The target was an IS630 family transposase from Bacteroidota, possibly a single domain of it.

Target sequence: MLQTPLCFETVNLYFQDESRFGLFTRNGKALTALGVKPICAFHQVFKSLYLFGAFSPVNGDSFLLEMPFCNADSFQLYLDEFSKQNPNEFKIIVLDNGAFHKAKALKIPDNIAFIFLPPYSPELNPAENMWARFKRSFTNKLFKTLDEVSDFIGEFTKKLTPQSIQTTCAFEYAVSGINWTK

Starting minibinder: MIEIIREIENPKTKKPIPYRIYALSTDPRVRIKAGSSESRERQFEEIVREFIEIVLAKFPSLEEEDLELVFPR

Co-folded model of the target and the binder:
């Protein structure tokens, strides 16, 4: 017996991926924060933010979550939050074959199904093009803290439009054989 | 684009971890409507099969076994 209603009003297709952003993303050659050098004994680990993102080539719908961890628990949180966005939409998510995406403890929400890409096939995931856009926007930017990185991610993300996302995800091959207007 | 800030407890430190959500949700009228007269499993299988056919046509070195499908329980 199904635990939730399976009366979905719409269906959508998303490409999903994660990207890491840190103080040394693209500007890692510049230890430029106020002339203060990192103290290697106390700051040996670069801190990072991770952006989970799903982007629809169909209509430009997107769902992103920024968090300082990237693991099975973070992915579970991402799916739970994503499932609440347009809960009557069934979401087909295309993603890479990463270990935490396949974790045995993972509970896939009722409105989500996965299609796993083959191993080592980043060219099949156009979400990589979205990460390239984010990373290019960091060019010649200097950040002192992860809060500044987070704010910049937010500023860039808020400027995204459905058309911009559809274009960036470059998906003639993903949508040309499917009638998305039915 | 909607921004939402939430918190979750860090299981190791018991301190809150903030996380940010950014969501873009278009007009529902530009989405593929799910059919009401068919089994929901059959509807989703059709969409997935169409996607698989597109991928295999565009990437002839792939086989159907290279794509793994996982449905909700």
């Amino acid at each position: 017996m199904l635990q939730t209603p399976l009366c979905f009003e719409t269906v959508n297709l998303y490409f999903q991926d994660e990207s890491r952003f840190g103080l040394f993303t693209r500007n890692g050659k510049a230890l430029t924060a106020l002339g203060v050098k990192p103290i290697c004994a106390f700051h040996q680990v670069f801190k990072s933010l991770y952006l989970f993102g799903a982007f629809s080539p169909v209509n430009g719908d997107s769902f992103l979550l920024e968090m300082p961890f990237c693991n099975a628990d973070s992915f579970q949180l991402y799916l739970d939050e994503f499932s609440k966005q347009n809960p009557n939409e069934f979401k087909i998510i295309v993603l890479d074959n990463g270990a935490f995406h396949k974790a045995k403890a993972l509970k896939i929400p009722d409105n989500i199904a996965f299609i796993f890409l083959p191993p080592y096939s980043p060219e099949l995931n156009p979400a990589e093009n979205m990460w390239a856009r984010f990373k290019r926007s960091f060019t010649n930017k200097l950040f002192k803290t992860l809060d500044e990185v987070s704010d910049f991610i937010g500023e860039f993300t808020k400027k995204l439009t459905p058309q911009s996302i559809q274009t960036t995800c470059a998906f003639e091959y993903a949508v040309s054989g499917i009638n998305w207007t039915k | 684009m909607i921004e939402i800030i939430r918190e979750i407890e860090n299981p190791k430190t018991k301190k809150p971890i903030p996380y940010r959500i950014y969501a873009l949700s278009t007009d529902p009228r530009v989405r593929i409507k799910a059919g009401s007269s068919e089994s929901r499993e059959r509807q989703f299988e059709e969409i997935v099969r169409e996607f698989i056919e597109i991928v295999l046509a565009k990437f002839p070195s792939l086989e159907e076994e290279d794509l793994e499908l996982v449905f909700p329980r």

All structures and effects on binding are computed predictions, untested by experiment.

## Design 1: positions 23, 58 and 69

The first design combined p.Ala23Phe, p.Lys58Val and p.Leu69Ile. In the starting binder, the initial baseline, these positions touched target Phe63, Tyr173 and Ile115, respectively.

The mutations yielded a binder predicted to be looser, and were discarded. In a different pose, Phe23 added target Gln85, Val58 moved to target Phe8 and Phe90, and Ile69 had no lasting partner. Branching near the backbone may have suited position 69 poorly, but no mutation was isolated.

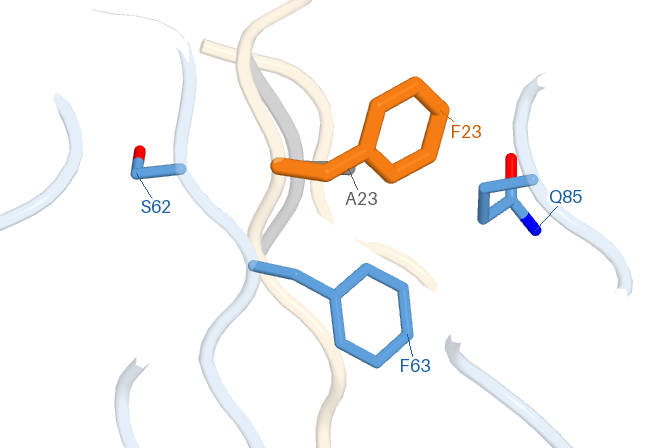
The p.Ala23Phe site, with the old side chain gray, the new one orange, and target Ser62, Phe63 and Gln85 blue. In every panel, a dashed line is a polar contact in that particular model; the description keeps to bonds found in a majority of the models.

## Design 2: positions 30, 47 and 66

Next came p.Val30Ser, p.Ile47Val and p.Asp66Phe. Val30 had grazed target Asn59, helical Ile47 had rested against target Val11 and Ile92, and loop residue Asp66 had met target Pro118.

The modeled binder was no more or less sticky, so the baseline stayed. The pose shifted: Ser30 still grazed target Asn59, Val47 lost steady contact, and Phe66 found target Ile115. New hydrophobic packing may have offset the losses.

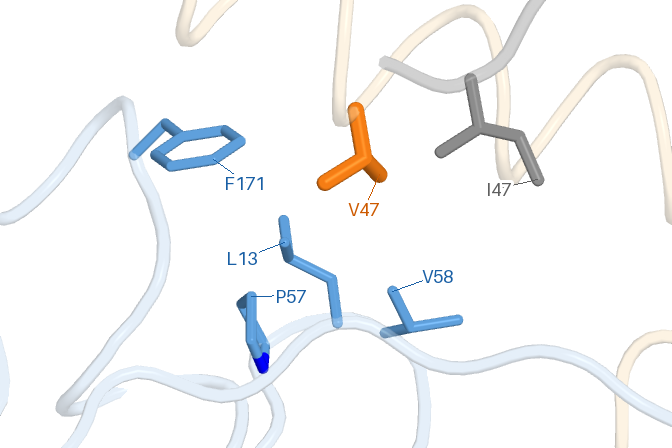
The p.Ile47Val site with target Leu13, Pro57, Val58 and Phe171, the old binder overlaid on the new pose.

## Design 3: positions 54, 67 and 68

This design carried p.Ile54Val, p.Leu67Met and p.Glu68Ala. Ile54 had touched target Tyr173, Gly177 and Ile178, and Leu67 target Leu117. Glu68, in the third strand, had paired with target Phe116 and formed a salt bridge with target Lys102.

Predicted binding held steady, and the baseline was kept. Val54 lost target Ile178, and Met67 moved to target Pro118. Ala68 gave up the bridge but preserved the backbone pairing, while a new bridge from binder Lys58 to target Glu172 perhaps compensated.

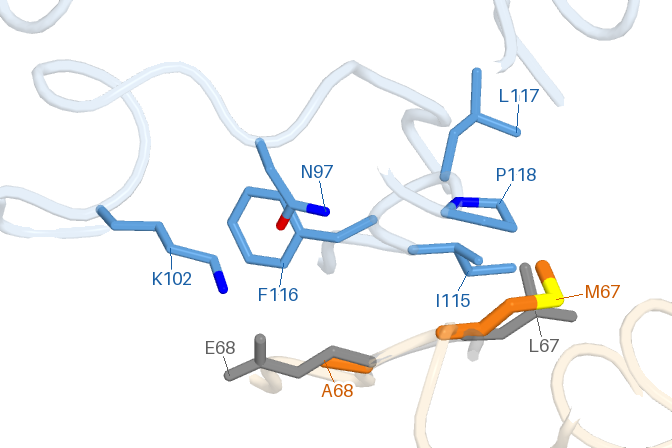
The p.Glu68Ala and p.Leu67Met sites with target Lys102, Phe116, Leu117 and Pro118.

## Design 4: positions 8 and 50

Here p.Ile8Gln replaced a first-strand residue lying against target Leu77, and p.Glu50Arg a helical residue that skimmed target Ile178.

The pair gave a looser binder in the prediction and was dropped. Gln8 still met target Leu77, while Arg50 touched target Ile178 and hydrogen-bonded to the backbone of target Gly177. These contacts did not explain the decline, though placing a polar amide against leucine may have been costly.

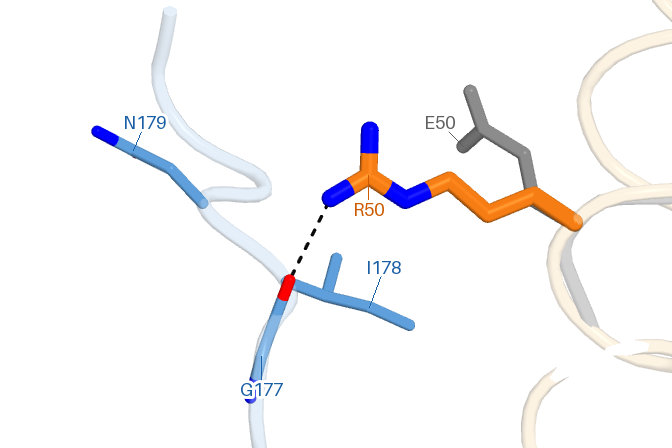
The p.Glu50Arg site with target Gly177, Ile178 and Asn179.

## Design 5: positions 30 and 58

The mutations were p.Val30Thr, in the loop brushing target Asn59, and p.Lys58Ile, at the helix end touching target Tyr173.

They rendered the modeled binder stickier, and it became the baseline. Thr30 hydrogen-bonded to target Asn59, and Ile58 settled among target Phe15, Phe171 and Ala174, although binder Phe51 lost some packing. The added hydroxyl, the hydrophobic side chain in a nonpolar patch, or both could have helped.

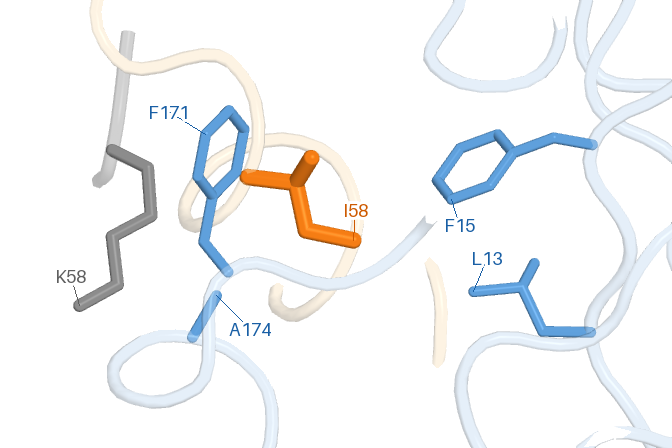
The p.Lys58Ile site with target Leu13, Phe15, Phe171 and Ala174, the old binder overlaid on the new pose.

## Design 6: positions 20 and 40

Two arginines changed through p.Arg20Asn and p.Arg40Lys. Arg20, in the second strand, had held target Glu66 by backbone pairing and a salt bridge, and hydrogen-bonded to target Ser150. Arg40 had touched target Phe8.

Predicted binding deteriorated, and neither was retained. Asn20 kept both partners but traded the bridge for a hydrogen bond, while Lys40 gained a bridge to target Asp110. Binder Met1, Ile17 and Tyr19 also lost contacts, suggesting that the strands sat less snugly.

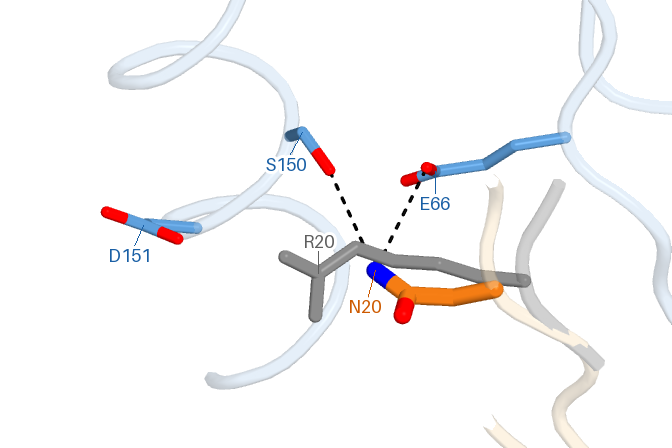
The p.Arg20Asn site with target Glu66, Ser150 and Asp151.

## Design 7: positions 57 and 68

This design joined p.Ala57Glu, at a helical position touching target Ile178, with p.Glu68Asp, at the position engaging target Lys102 and Phe116.

The result was a binder computed to be equivalent to the baseline, which remained in place. Both new residues preserved the old contacts. The shorter aspartate still reached the target's lysine, which probably explained the tolerance.

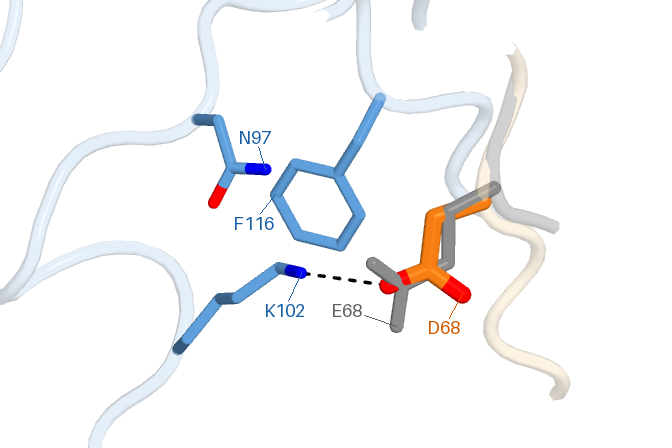
The p.Glu68Asp site with target Asn97, Lys102 and Phe116.

## Design 8: positions 19, 23 and 47

The mutations were p.Tyr19Trp, p.Ala23Tyr and p.Ile47Gly. Tyr19 had lain against target Leu65 and Leu77 and hydrogen-bonded to target Glu81. Ala23 had touched target Phe63, and Ile47 target Val11 and Phe90.

They left the modeled binder about as sticky as before and were not adopted. Trp19 moved to target Glu66, Met67 and Pro68, Tyr23 added target Gln85, and Gly47 made only glancing contact. New aromatic packing may have balanced what was lost.

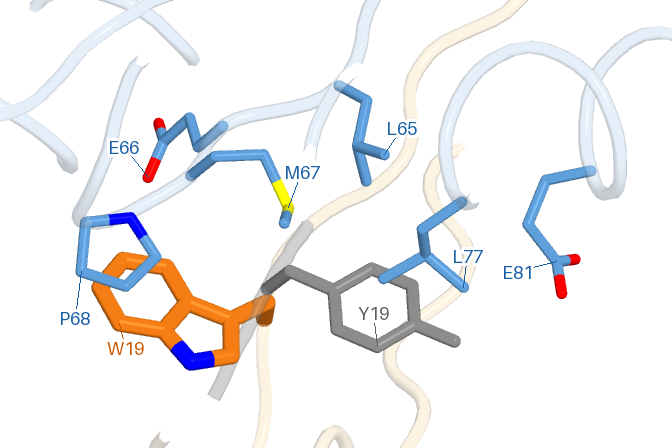
The p.Tyr19Trp site with target Leu65, Glu66, Met67, Pro68, Leu77 and Glu81.

## Design 9: positions 5 and 29

Both p.Ile5Thr, in the first strand, and p.Arg29Lys, in a loop, replaced residues without lasting target contact.

Predicted binding improved greatly, making this the baseline. Neither new residue engaged the target steadily either. Elsewhere, binder Phe44 gained target Val11 and binder Phe51 gained target Asn12, while binder Arg20 lost its bridge to target Glu66. The contacts did not account for so large a gain, which may have been indirect.

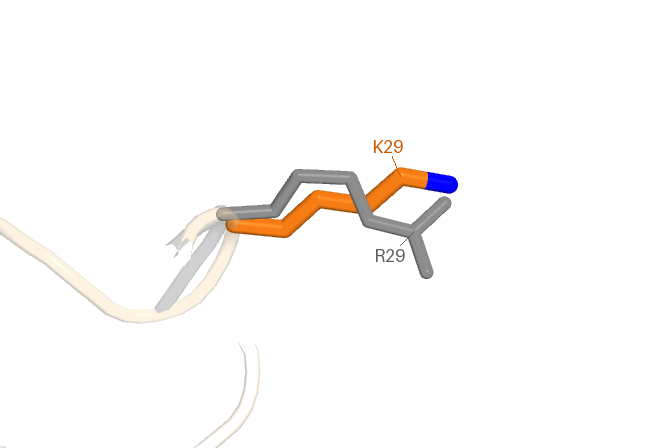
The p.Arg29Lys site, with no target residue near enough to draw.

## Design 10: positions 28, 37 and 41

The loop mutation p.Pro28Asp accompanied p.Ser37Glu and p.Glu41Arg in the helix. None of the old residues had a consistent target partner.

Together they yielded a binder predicted to be tighter, which became the baseline. Asp28 formed a backbone hydrogen bond with target Asn59 as binder Thr30 lost its bond there. Glu37 and Arg41 both reached target Leu6, and binder Lys29 gained a salt bridge to target Asp61. Longer helical side chains and a loop freed from proline were both plausible contributors.

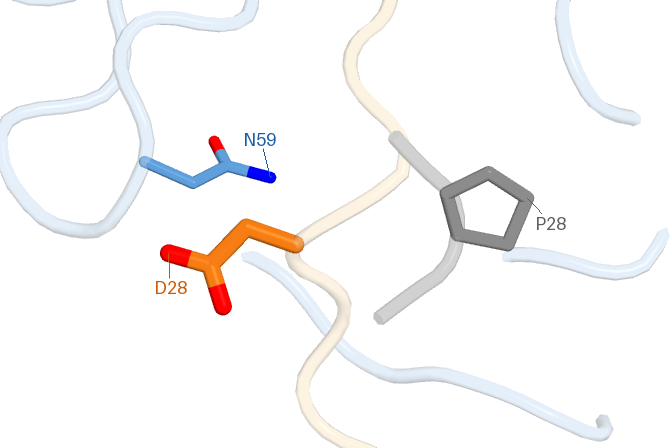
The p.Pro28Asp site with target Asn59, the old binder overlaid on the new pose.

## Design 11: positions 17, 25 and 69

This design combined p.Ile17Val, p.Ser25Glu and p.Leu69Ile. Ile17 had covered target Met67, Pro68 and Phe69, Ser25 had hydrogen-bonded to target Asn86, and Leu69 had leaned on target Ile115.

The modeled binder became far less sticky and was set aside. Val17 lost target Met67, Glu25 switched to target Gln85, and Ile69 only grazed target Phe114 and Ile115. Binder Asp28 and Lys29 also lost contacts, so thinner packing and a disturbed loop may have added up.

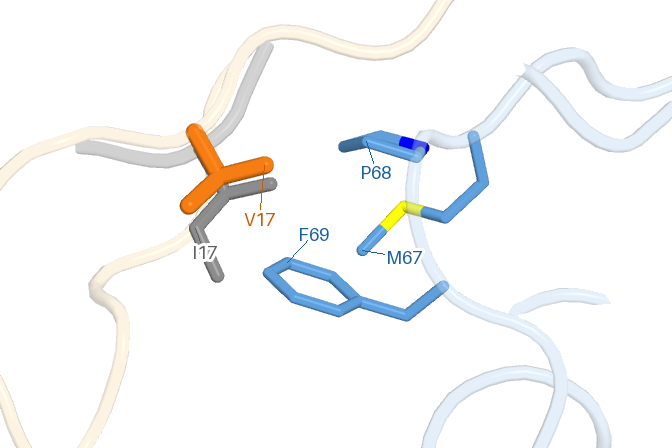
The p.Ile17Val site with target Met67, Pro68 and Phe69.

## Design 12: positions 8, 30 and 58

Next were p.Ile8Val, p.Thr30Val and p.Ile58Ala. Ile8 had touched target Leu77, Thr30 had paired with the backbone of target Val11, and Ile58 had met target Phe15 and Pro126.

Computed binding held steady, leaving the baseline unchanged. Val8 made only faint contact, Val30 kept its pairing and added target Trp180, and Ala58 kept both partners and added target Phe171. Apparently, neither the hydroxyl at position 30 nor bulk at 58 was essential here.

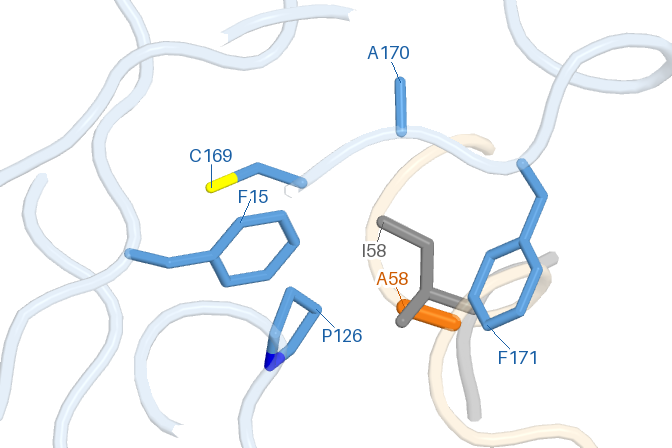
The p.Ile58Ala site with target Phe15, Pro126 and Phe171.

## Design 13: positions 24, 29 and 51

The mutations were p.Leu24Ile, p.Lys29Ala and p.Phe51Gln. Leu24 had paired with target Ser62 and touched target Thr161 and Pro162. Lys29 had engaged target Thr10 and Asp61, and Phe51 target Val11, Asn12, Leu13 and Val58.

They produced a binder predicted to match the baseline and were not carried forward. Ile24 kept its pairing, Ala29 lost the salt bridge but added target Asn12, and Gln51 hydrogen-bonded to the backbone of target Val11. These gains may have offset the lost charge and aromatic ring.

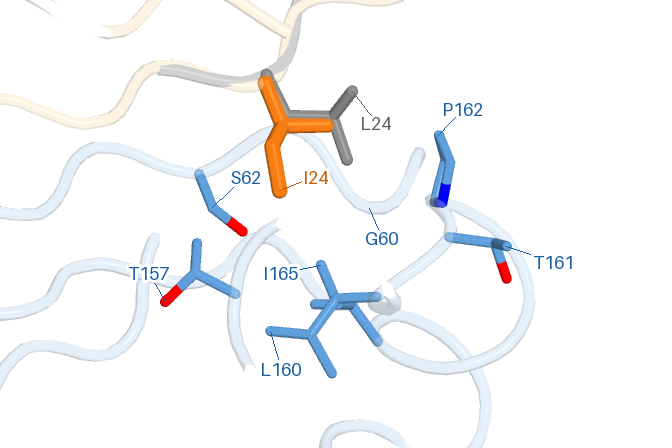
The p.Leu24Ile site with target Ser62, Thr161 and Pro162.

## Design 14: positions 21, 24 and 69

Here p.Ile21Asp joined p.Leu24Ile and p.Leu69Ile. Ile21 had nestled against target Phe63, Leu65 and Glu81, Leu24 against target Ser62, Thr161 and Pro162, and Leu69 against target Ile115.

The set rendered the modeled binder less sticky and was rejected. Asp21 lost target Glu81 and Ile24 lost target Thr161, while Ile69 kept its partner. A carboxylate on a hydrophobic patch near a glutamate was a likely liability, though it was not tested alone.

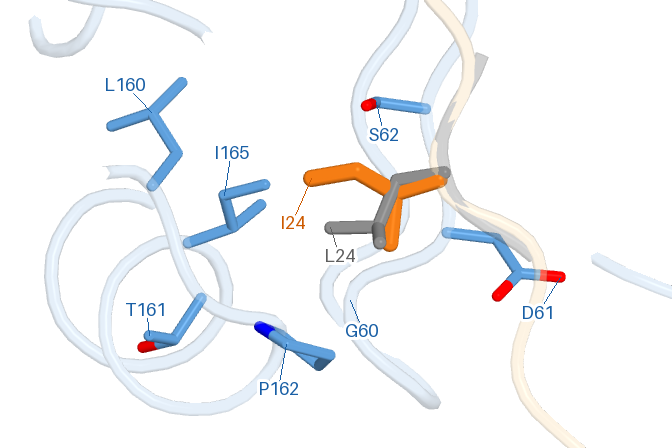
The p.Leu24Ile site with target Asp61, Ser62, Thr161 and Pro162.

## Design 15: positions 44 and 72

This design paired p.Phe44Tyr with p.Pro72Ser. Helical Phe44 had sat among target Leu2, Pro5, Val11 and Phe90, and Pro72 against target Phe90, Asp110, Ile112 and Ala113.

Predicted binding deteriorated, so the baseline stood. Tyr44 changed some partners and hydrogen-bonded to the backbone of target Phe8, while Ser72 touched only target Ile108. Added polarity probably suited these largely nonpolar sites poorly, although the two effects could not be separated.

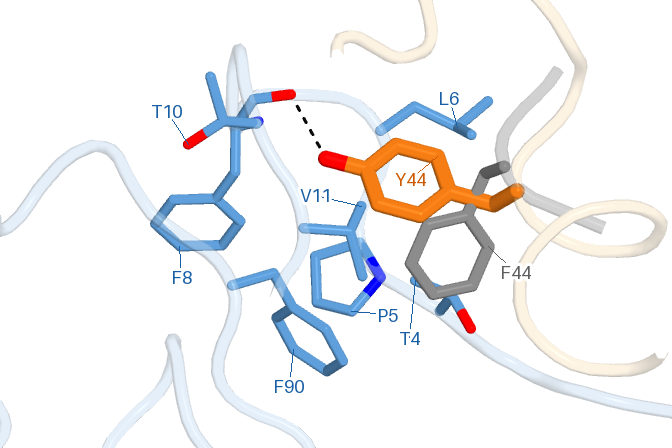
The p.Phe44Tyr site with target Thr4, Leu6, Phe8, Val11 and Phe90.

## Design 16: positions 55 and 68

The mutations were p.Val55Asp, where the helix touched target Leu13, and p.Glu68Leu, where the third strand held target Lys102 and Phe116.

They yielded a binder predicted to be far looser and were discarded. The pose shifted, Asp55 moved to target Pro118, and Leu68 lost both the salt bridge and the backbone pairing. Since alanine had been tolerated at position 68, losing the bridge alone seemed insufficient; a charge beside target Leu13 may have dislodged the helix.

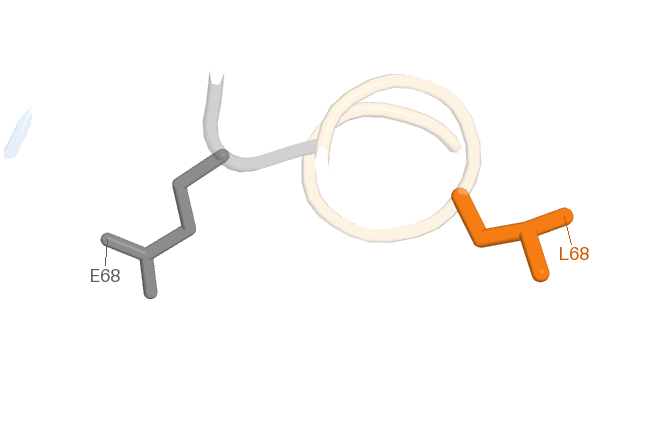
The p.Glu68Leu site, the old binder overlaid on the new pose, with no target residue near enough to draw.

## What the predictions favored

Design 10 was the best overall, with a confidently modeled interface and far better predicted binding than the start. It carried p.Ile5Thr, p.Pro28Asp, p.Arg29Lys, p.Val30Thr, p.Ser37Glu, p.Glu41Arg and p.Lys58Ile.

Final sequence: MIEITREIENPKTKKPIPYRIYALSTDDKTRIKAGSEESRRRQFEEIVREFIEIVLAIFPSLEEEDLELVFPR

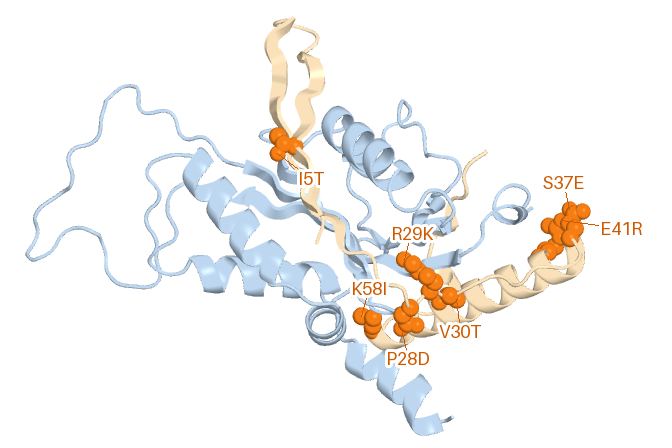
The final complex, with the target pale blue, the binder pale orange and side chains differing from the start as orange spheres.

The predictions favored a binder that paired with two target strands: binder positions 20, 22 and 24 with target Glu66, Leu64 and Ser62, and binder positions 68 and 70 with target Phe116 and Phe114. Binder Ile17, Tyr19, Ile21, Leu69 and Pro72 supplied largely hydrophobic packing alongside, while Arg20 added polar contacts.

On the binder's helix, the favored pattern was nonpolar residues at 44, 55 and 58, with long side chains at 37 and 41 reaching target Leu6. A polar loop at binder positions 25 to 30 engaged target Asn86, Asn59 and Asp61. Binder positions 47 and 51 tolerated substantial change.

The models argued against aspartate at binder positions 21 or 55, added polarity at 8, 44 or 72, asparagine at 20, and isoleucine at 69, which appeared only in designs predicted to be weaker. Because mutations always came in groups, each of these preferences remained an inference.